# Tuning an antibody Fv against a Corynebacterium DUF3558 protein

The target is a DUF3558 domain-containing protein from Corynebacterium.

Target sequence: MGKKMLPVSLGLAAAVLAGCASDPVEPAAEVAEPEAPAFHFASGTLELGDFDPATLGDDLFDPCAEISAEEYAAAGMTGVEPEPVIAESSNGLALGCDSDPIDHGIDRSIVSSRTPAAGVSETAGYELSYPETEVPDAYLMKNPVVSPYLCAAQVDTTRGALGVSVSVSGIKKESIDACVLALDNLERLYKASGQEAAEEM

Starting Fv, with VH and VL each numbered sequentially: VH: QVQLVQSGAEVKKPGASVKVSCKAFGYTFTDHSMHWVRQAPGQGLEWVGWISPENGVTKYAQKFQGRVTMTRDTSISTAYMELSRLRSDDTAVYYCARRWLGLPGIGLGVWGQGTMVTVSS VL: DIQMTQSPSSVSASVGDRVTIACRASQDISSFLNWYQQRPGKAPQLLIYAASNLASGVPSRFSGSGSGTDFTLTINSLQPEDFATYYCQQYYDRPPTFGGGTKLEIK

Predicted structure:
Amino acid sequence: MGKKMLPVSLGLAAAVLAGCASDPVEPAAEVAEPEAPAFHFASGTLELGDFDPATLGDDLFDPCAEISAEEYAAAGMTGVEPEPVIAESSNGLALGCDSDPIDHGIDRSIVSSRTPAAGVSETAGYELSYPETEVPDAYLMKNPVVSPYLCAAQVDTTRGALGVSVSVSGIKKESIDACVLALDNLERLYKASGQEAAEEM
Amino acid sequence: QVQLVQSGAEVKKPGASVKVSCKAFGYTFTDHSMHWVRQAPGQGLEWVGWISPENGVTKYAQKFQGRVTMTRDTSISTAYMELSRLRSDDTAVYYCARRWLGLPGIGLGVWGQGTMVTVSS
Amino acid sequence: DIQMTQSPSSVSASVGDRVTIACRASQDISSFLNWYQQRPGKAPQLLIYAASNLASGVPSRFSGSGSGTDFTLTINSLQPEDFATYYCQQYYDRPPTFGGGTKLEIK
Repeated sequence: MGKKMLPVSLGLAAAVLAGCASDPVEPAAEVAEPEAPAFHFASGTLELGDFDPATLGDDLFDPCAEISAEEYAAAGMTGVEPEPVIAESSNGLALGCDSDPIDHGIDRSIVSSRTPAAGVSETAGYELSYPETEVPDAYLMKNPVVSPYLCAAQVDTTRGALGVSVSVSGIKKESIDACVLALDNLERLYKASGQEAAEEM
Repeated sequence: QVQLVQSGAEVKKPGASVKVSCKAFGYTFTDHSMHWVRQAPGQGLEWVGWISPENGVTKYAQKFQGRVTMTRDTSISTAYMELSRLRSDDTAVYYCARRWLGLPGIGLGVWGQGTMVTVSS
Repeated sequence: DIQMTQSPSSVSASVGDRVTIACRASQDISSFLNWYQQRPGKAPQLLIYAASNLASGVPSRFSGSGSGTDFTLTINSLQPEDFATYYCQQYYDRPPTFGGGTKLEIK
């Protein structure tokens, strides 16, 4: 099983130091800062952070195309459709990739949205919370009036909000929490994108 | 086997700082966030914050924001919690803890033995 | 912050008894609730995560139930090692918060 080899980012500080001796603001780039949180996909690094719907344009991350089948499988996701389902929203088009269900009656889609967390919190009917999670600033969103059995776990990135949406149907509604599963799947995707999946035992 | 081993008990005066260490064994240190939880004598548990050892990102409970700093040294698989401007109500056992492996929706399944910090005049 | 209220604060019981401990959240936390056991002088240990799932190695006499605001930890057929303090903890919205604990004492 081959490890994902991420492009080694040469220290921008080294190039900056060589070129900019006369600029007093350059020394801050020498400090060993913690790496910004990101998904590290083979297609590129997707940094976590705020985005502005008005300036996102065509830069919306496409999880159906930009995450490989091998990367999804490392996160425990199979059958992810390479062609996105396109949805209209107030901020433009959003993307969804259906996958194989988690189990009978438990459906999953990987979603990419032009609506940041702040926009979700301003939308009537939506409830938003920030659970304790390994994915920094990830949030849960649900609309219980529409369905208490549908939940998404999302995180804002510089290329839109990336998330996992889970819908529970049938008898599973009595014992399965869509929000718990949505967050678990987002965490798995985050961890798999830049880390070994080795078991400690 | 997976284990977290903390530094020894500390006695401090009000206004001082304390730095508690937590050394990890038996797993890849950078794969799991490290949480800090404290327990005042005879009281319940209180979450202080966490650190991601991979990238150094931290989150602190608002109550401790501005007084707590969490760091790590990945070369020796060790996390640190430093609490400054100590007060008598900071007297507590401080635990490091890690999420349990392999299961979604995870609570803190691996705990250090605790470090008693006593703040008294 | 989400407040977690446990009841009762203490309970006396005998080996073999069935005990139920309640935990109430100040708002809907879905199923984002953990239960911990802390024996005297020891660090806490995870018992149950996501309201109802037993952590690895936890005996089947422990069970958890509930969602939303009301949660229950049940211990069937108490054993001597079960006399401890039990804490619930929400992680639905930051900061994560713990209940005040329920001390289970031998009668």

Every structure and binding outcome described here is computed, and none has been measured.

## Step 1: VH Gly102→Tyr and VL Tyr91→Phe

VH Gly102 in CDR-H3 has no stable target contact, while VL Tyr91 in CDR-L3 makes a backbone-to-backbone hydrogen bond with target Glu132. Predicted binding is essentially unchanged, and the starting design remains the baseline. VH Tyr102 finds no partner, and VL Phe91 keeps the bond, which needs no side-chain hydroxyl.

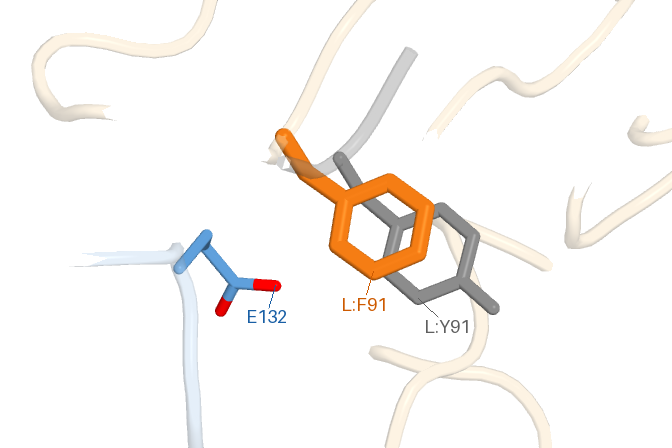
VL Tyr91→Phe beside target Glu132, with the old side chain gray, the new one orange and the target blue. Here and below, any dashes link polar atoms that lie close in one sampled model; some don't hold up in repeat predictions, and the text doesn't count them.

## Step 2: VH Gly26→Asp and VL Asp93→Tyr

VH Gly26 in CDR-H1 grazes target Glu200. VL Asp93 in CDR-L3 rests against target Ser129 and hydrogen-bonds to the Tyr130 backbone. The pair reduces predicted binding and is dropped.

VH Asp26 makes no lasting contact, and VL Tyr93 stays against target Ser129 without the hydrogen bond. The Fv shifts, gaining VH contacts but breaking the salt bridge from VL Asp28 to target Lys142. Losing the VL Asp93 bond may contribute, though the substitutions are not tested separately.

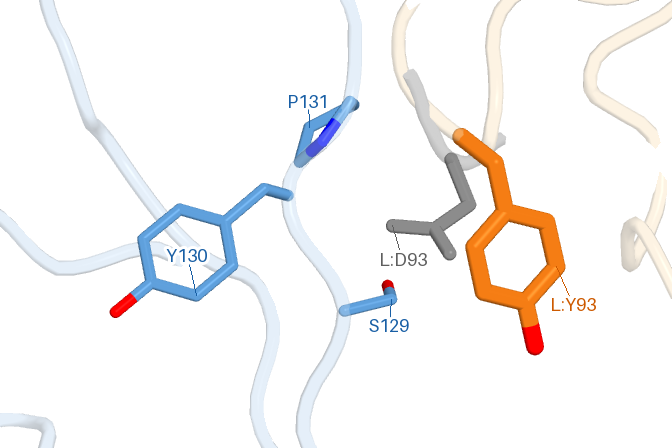
VL Asp93→Tyr with target Ser129, Tyr130 and Pro131.

## Step 3: VH Arg99→Asp

VH Arg99 in CDR-H3 lies against target Glu134 and forms salt bridges with it and Glu187. Predicted binding is greatly reduced, so arginine stays. The variant cannot be placed reliably on the target, probably because a negative charge now faces the glutamates that arginine balanced.

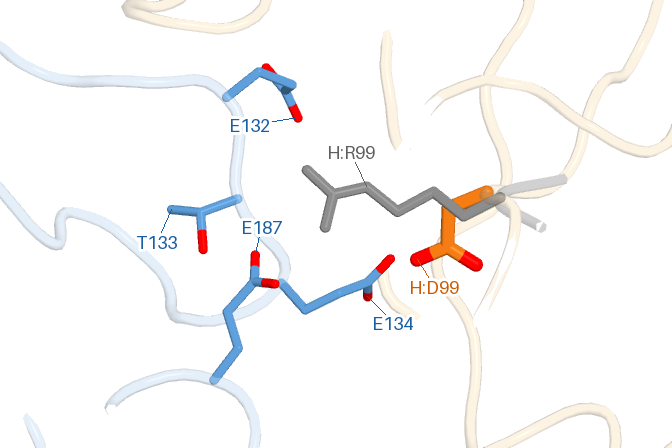
VH Arg99→Asp overlaid on the baseline pose, with target Glu132, Thr133, Glu134 and Glu187.

## Step 4: VH Ser52→Asp

VH Ser52 in CDR-H2 has no consistent contact with the target. With aspartate, predicted binding is improved, and this variant becomes the baseline. The pose shifts, but VH Asp52 has no regular partner either, so the contacts do not explain the gain.

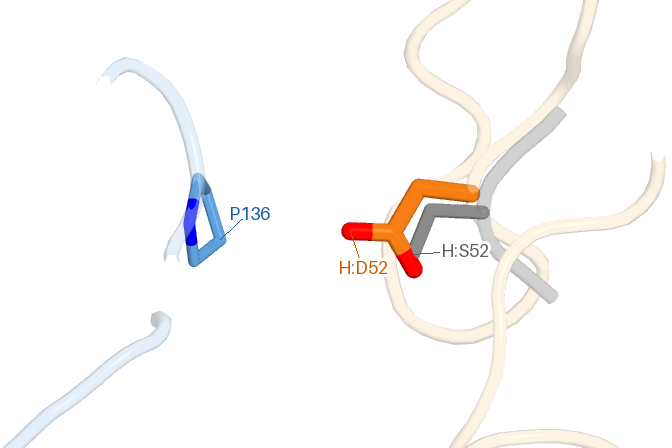
VH Ser52→Asp near target Pro136, with the old binder overlaid on the new pose.

## Step 5: VH Ser33→His and VL Arg94→Tyr

VH Ser33 in CDR-H1 now only brushes target Glu134. VL Arg94 in CDR-L3 lies against target Tyr130, bonds with it backbone to backbone, and forms a salt bridge with Asp137. Together the substitutions sharply reduce predicted binding, and neither is kept. No reliable pose emerges. Tyrosine cannot supply the salt bridge and histidine may crowd target Glu134, so either could be responsible.

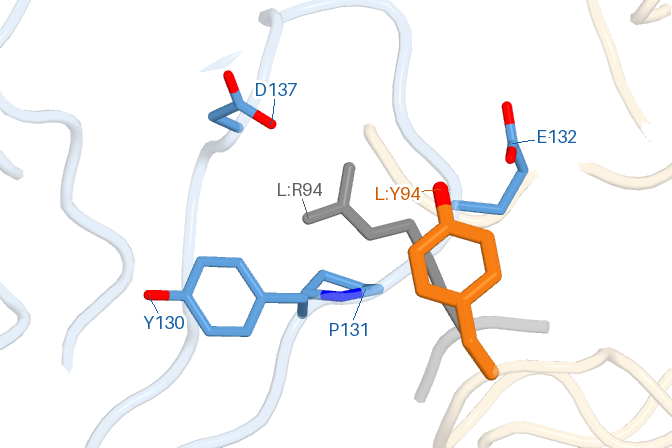
VL Arg94→Tyr overlaid on the baseline pose, with target Tyr130, Pro131, Glu132 and Asp137.

## Step 6: VL Ser31→Arg and VL Arg94→Leu

VL Ser31 in CDR-L1 sits against target Asp177 and hydrogen-bonds to it, while VL Arg94 holds target Tyr130 and Asp137. Predicted binding is greatly reduced, and the baseline stands. The variant's placement is uncertain. Both variants lacking VL Arg94 fare badly, which suggests that its charge matters, but each carries another substitution.

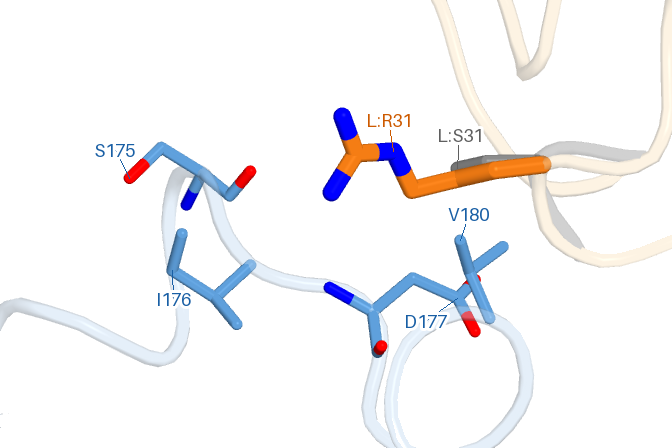
VL Ser31→Arg overlaid on the baseline pose, with target Ser175, Ile176, Asp177 and Val180.

## Step 7: VH Leu103→Ser and VL Ser30→Arg

VH Leu103 in CDR-H3 has no persistent contact, and VL Ser30 in CDR-L1 hydrogen-bonds to target Lys142. Predicted binding is improved, and both substitutions join the baseline.

VH Ser103 remains unengaged. VL Arg30 forms a salt bridge with target Asp177, lies along Asp177 and Cys179, and hydrogen-bonds to the Pro148 backbone. As the pose adjusts, VH Trp50 meets target Glu134, VH Val57 meets target Pro37, and the VH Gly105 backbone bonds to target Glu187. Some VL contacts go, including the VL Asp28 salt bridge. Arginine's reach and charge plausibly drive the gain, although VH Ser103 may share the credit.

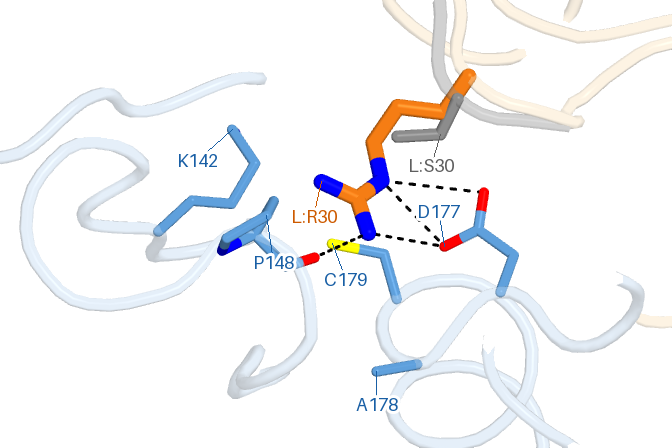
VL Ser30→Arg with target Lys142, Pro148, Asp177, Ala178 and Cys179.

## Step 8: VH Asn55→Lys

VH Asn55 in CDR-H2 lightly touches target Pro34 and Glu35. Lysine reduces predicted binding and is not retained. Its backbone bonds to that of target Glu35, and VH Arg72 reaches the target Ala32 backbone, but VH Val57 leaves target Pro37. The lost packing may outweigh the added hydrogen bonds.

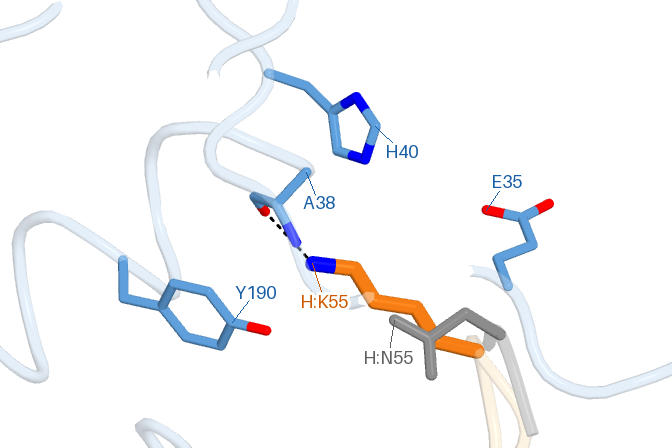
VH Asn55→Lys with target Glu35, Ala38, His40 and Tyr190.

## Step 9: VL Asp93→Gly

VL Asp93 hydrogen-bonds to the backbone of target Tyr130. With glycine, predicted binding is greatly reduced, so aspartate stays.

VL Gly93 makes no stable contact and the pose moves. Hydrogen bonds also disappear from VL Tyr92 to target Ser129, VL Arg94 to target Tyr130, and VL Arg30 to target Pro148. Aspartate probably positions CDR-L3 through a bond that neither glycine nor the earlier tyrosine makes, and glycine may loosen the loop further.

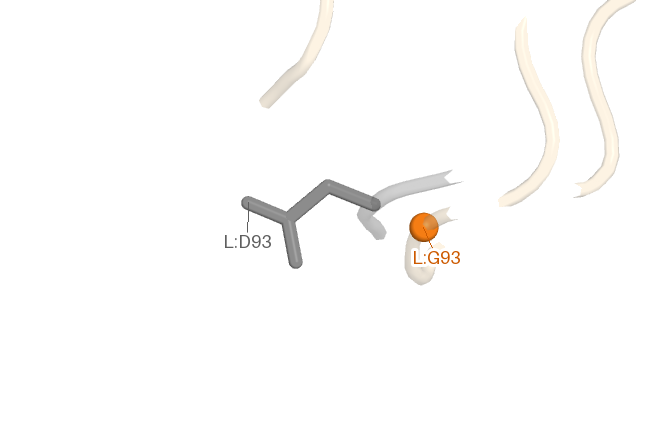
VL Asp93→Gly, with the old binder overlaid on the new pose and no target residue near enough to draw.

## Step 10: VL Tyr92→Trp

VL Tyr92 in CDR-L3 nestles against target Ser129 and Leu140, bonding to Ser129 through its backbone and to Lys142 through its hydroxyl. Predicted binding is reduced, leaving the baseline in place.

VL Trp92 keeps the backbone bond and extends its packing to target Lys142 and Cys179, but no longer hydrogen-bonds to the lysine. VL Arg30 also ends up near that positive charge. The extra packing apparently fails to offset these polar costs.

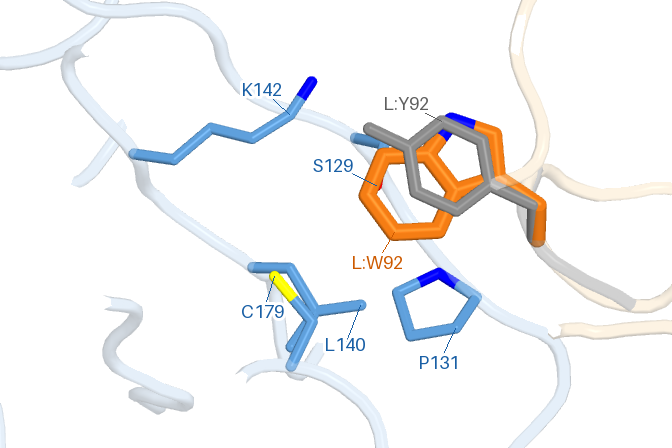
VL Tyr92→Trp with target Ser129, Pro131, Leu140, Lys142 and Cys179.

## Step 11: VH Asp31→Glu and VL Arg30→His

VH Asp31 in CDR-H1 skims target Lys191, while VL Arg30 engages target Pro148, Asp177 and Cys179. This combination reduces predicted binding and is set aside.

VH Glu31 bonds through its backbone to target Lys191. VL His30 hydrogen-bonds to target Lys142, as the original serine did, and VL Tyr92 loses its own bond there. Shorter and mostly neutral, histidine probably cannot replace arginine's salt bridge, though its effect is not isolated.

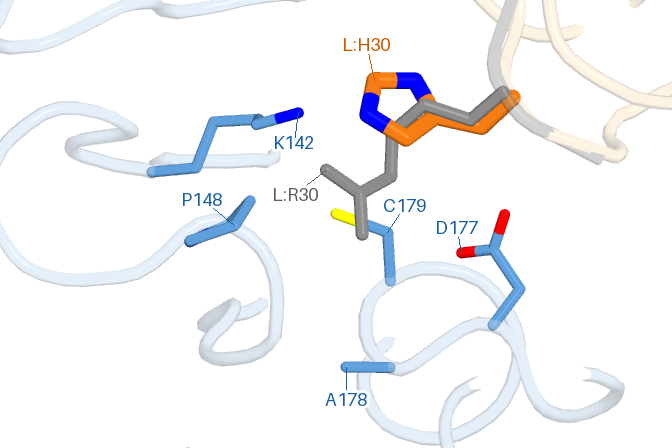
VL Arg30→His with target Lys142, Pro148, Asp177, Ala178 and Cys179.

## Step 12: VH Gly105→Lys and VL Ser56→Leu

The backbone of VH Gly105 in CDR-H3 bonds to Glu187 on a target helix, and VL Ser56 in CDR-L2 grazes target Met201. Predicted binding is sharply reduced, and both substitutions are discarded.

In the shifted pose, VH Lys105 only brushes target Asp184 and Glu187, and VL Leu56 has no regular partner. VH Ser103 gains a bond to target Asp184, but VH Ile106 leaves target Glu132. Despite its complementary charge, lysine may be too bulky here.

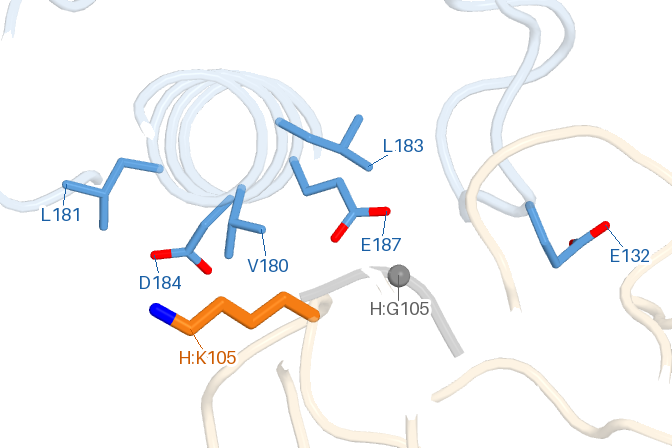
VH Gly105→Lys with target Glu132, Val180, Leu181, Leu183, Asp184 and Glu187.

## Step 13: VH Arg99→Tyr

VH Arg99 still bridges target Glu134 and Glu187. Tyrosine greatly reduces predicted binding and is rejected. No dependable pose is found. Since a neutral ring fails as aspartate did, the site probably needs a positive charge, and merely avoiding repulsion is not enough.

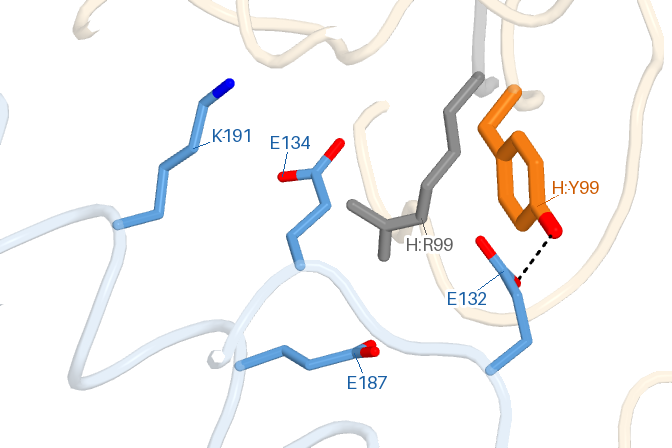
VH Arg99→Tyr overlaid on the baseline pose, with target Glu132, Glu134, Glu187 and Lys191.

## Step 14: VH Lys59→Tyr and VL Ser56→Tyr

VH Lys59 in CDR-H2 rests on target Pro136 and forms a salt bridge with Asp137, while VL Ser56 just reaches target Met201. Predicted binding is greatly reduced, so the baseline holds.

VH Tyr59 scarcely meets target Asp137, and VL Tyr56 makes no lasting contact. The pose shifts, and VH Trp47, Trp50 and Val57 lose packing. The missing salt bridge is a likely cause, but both variants that replace VL Ser56 fare badly, so that position may also matter.

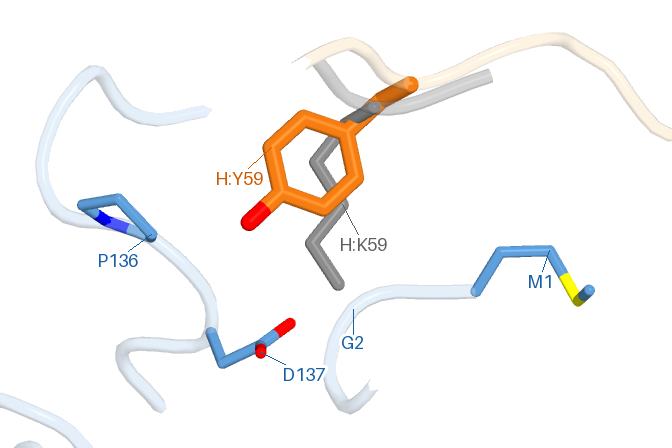
VH Lys59→Tyr with target Met1, Gly2, Pro136 and Asp137.

## Step 15: VH Leu101→His and VL Tyr92→Asn

VH Leu101 in CDR-H3 lightly touches target Ala198, and VL Tyr92 engages target Ser129, Leu140 and Lys142. The pair leaves predicted binding greatly reduced and is not kept.

VH His101 finds no stable partner, and VL Asn92 makes only glancing contacts. The Fv moves, and VL Arg30 trades target Pro148 and Asp177 for Ser129. Taken with the tryptophan result, this suggests that tyrosine's ring and hydroxyl both help, although VH His101 may add to the loss.

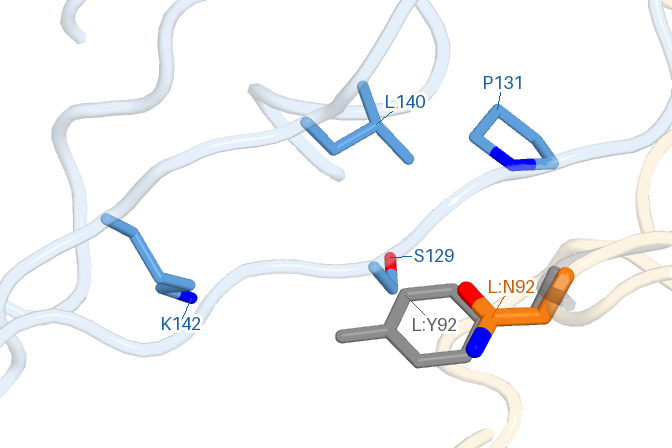
VL Tyr92→Asn with target Ser129, Pro131, Leu140 and Lys142.

## What this target wants from a binder

The best design carries VH Ser52→Asp, VH Leu103→Ser and VL Ser30→Arg. Its predicted binding is greatly improved over the start, and its interface is modelled with confidence.

Final Fv: VH: QVQLVQSGAEVKKPGASVKVSCKAFGYTFTDHSMHWVRQAPGQGLEWVGWIDPENGVTKYAQKFQGRVTMTRDTSISTAYMELSRLRSDDTAVYYCARRWLGSPGIGLGVWGQGTMVTVSS VL: DIQMTQSPSSVSASVGDRVTIACRASQDIRSFLNWYQQRPGKAPQLLIYAASNLASGVPSRFSGSGSGTDFTLTINSLQPEDFATYYCQQYYDRPPTFGGGTKLEIK

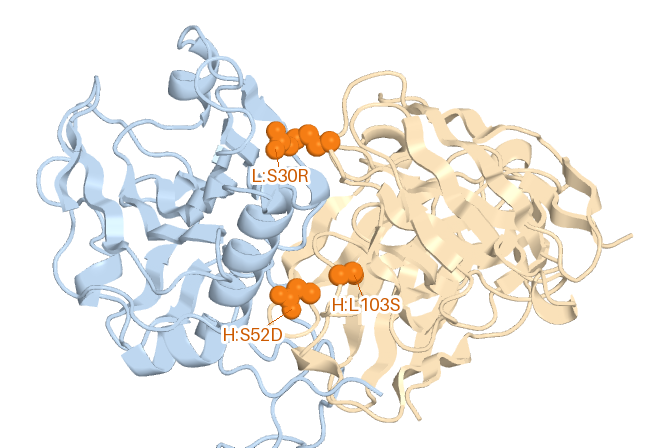
The final complex, with the target pale blue, the binder pale orange and side chains that differ from the start as orange spheres.

The predictions favor long, positive side chains placed against the target's acidic residues. The clearest case is VH Arg99 at target Glu134 and Glu187. Paired substitutions also support VH Lys59 and VL Arg94 at target Asp137, and VL Arg30 at target Asp177.

They also favor a CDR-L3 hydrogen-bonded along target Ser129 to Glu132, with aspartate at VL 93 and tyrosine at VL 92. Aromatic contacts from VH Trp50 at target Glu132 and Glu134, and from VL Phe32 at target Leu140, Cys179 and Val180, add to the modelled interface but are untested. Aspartate is preferred to serine at VH 52, for no evident reason.

The changes to avoid, by these predictions, are removing those positive charges, replacing VL Tyr92 or Asp93, and probably adding bulk at VH Gly105. Positive charge appears to help only where it reaches a partner: the lysines tried at VH 55 and VH 105 sit near acidic target residues without forming salt bridges, and both variants show reduced predicted binding.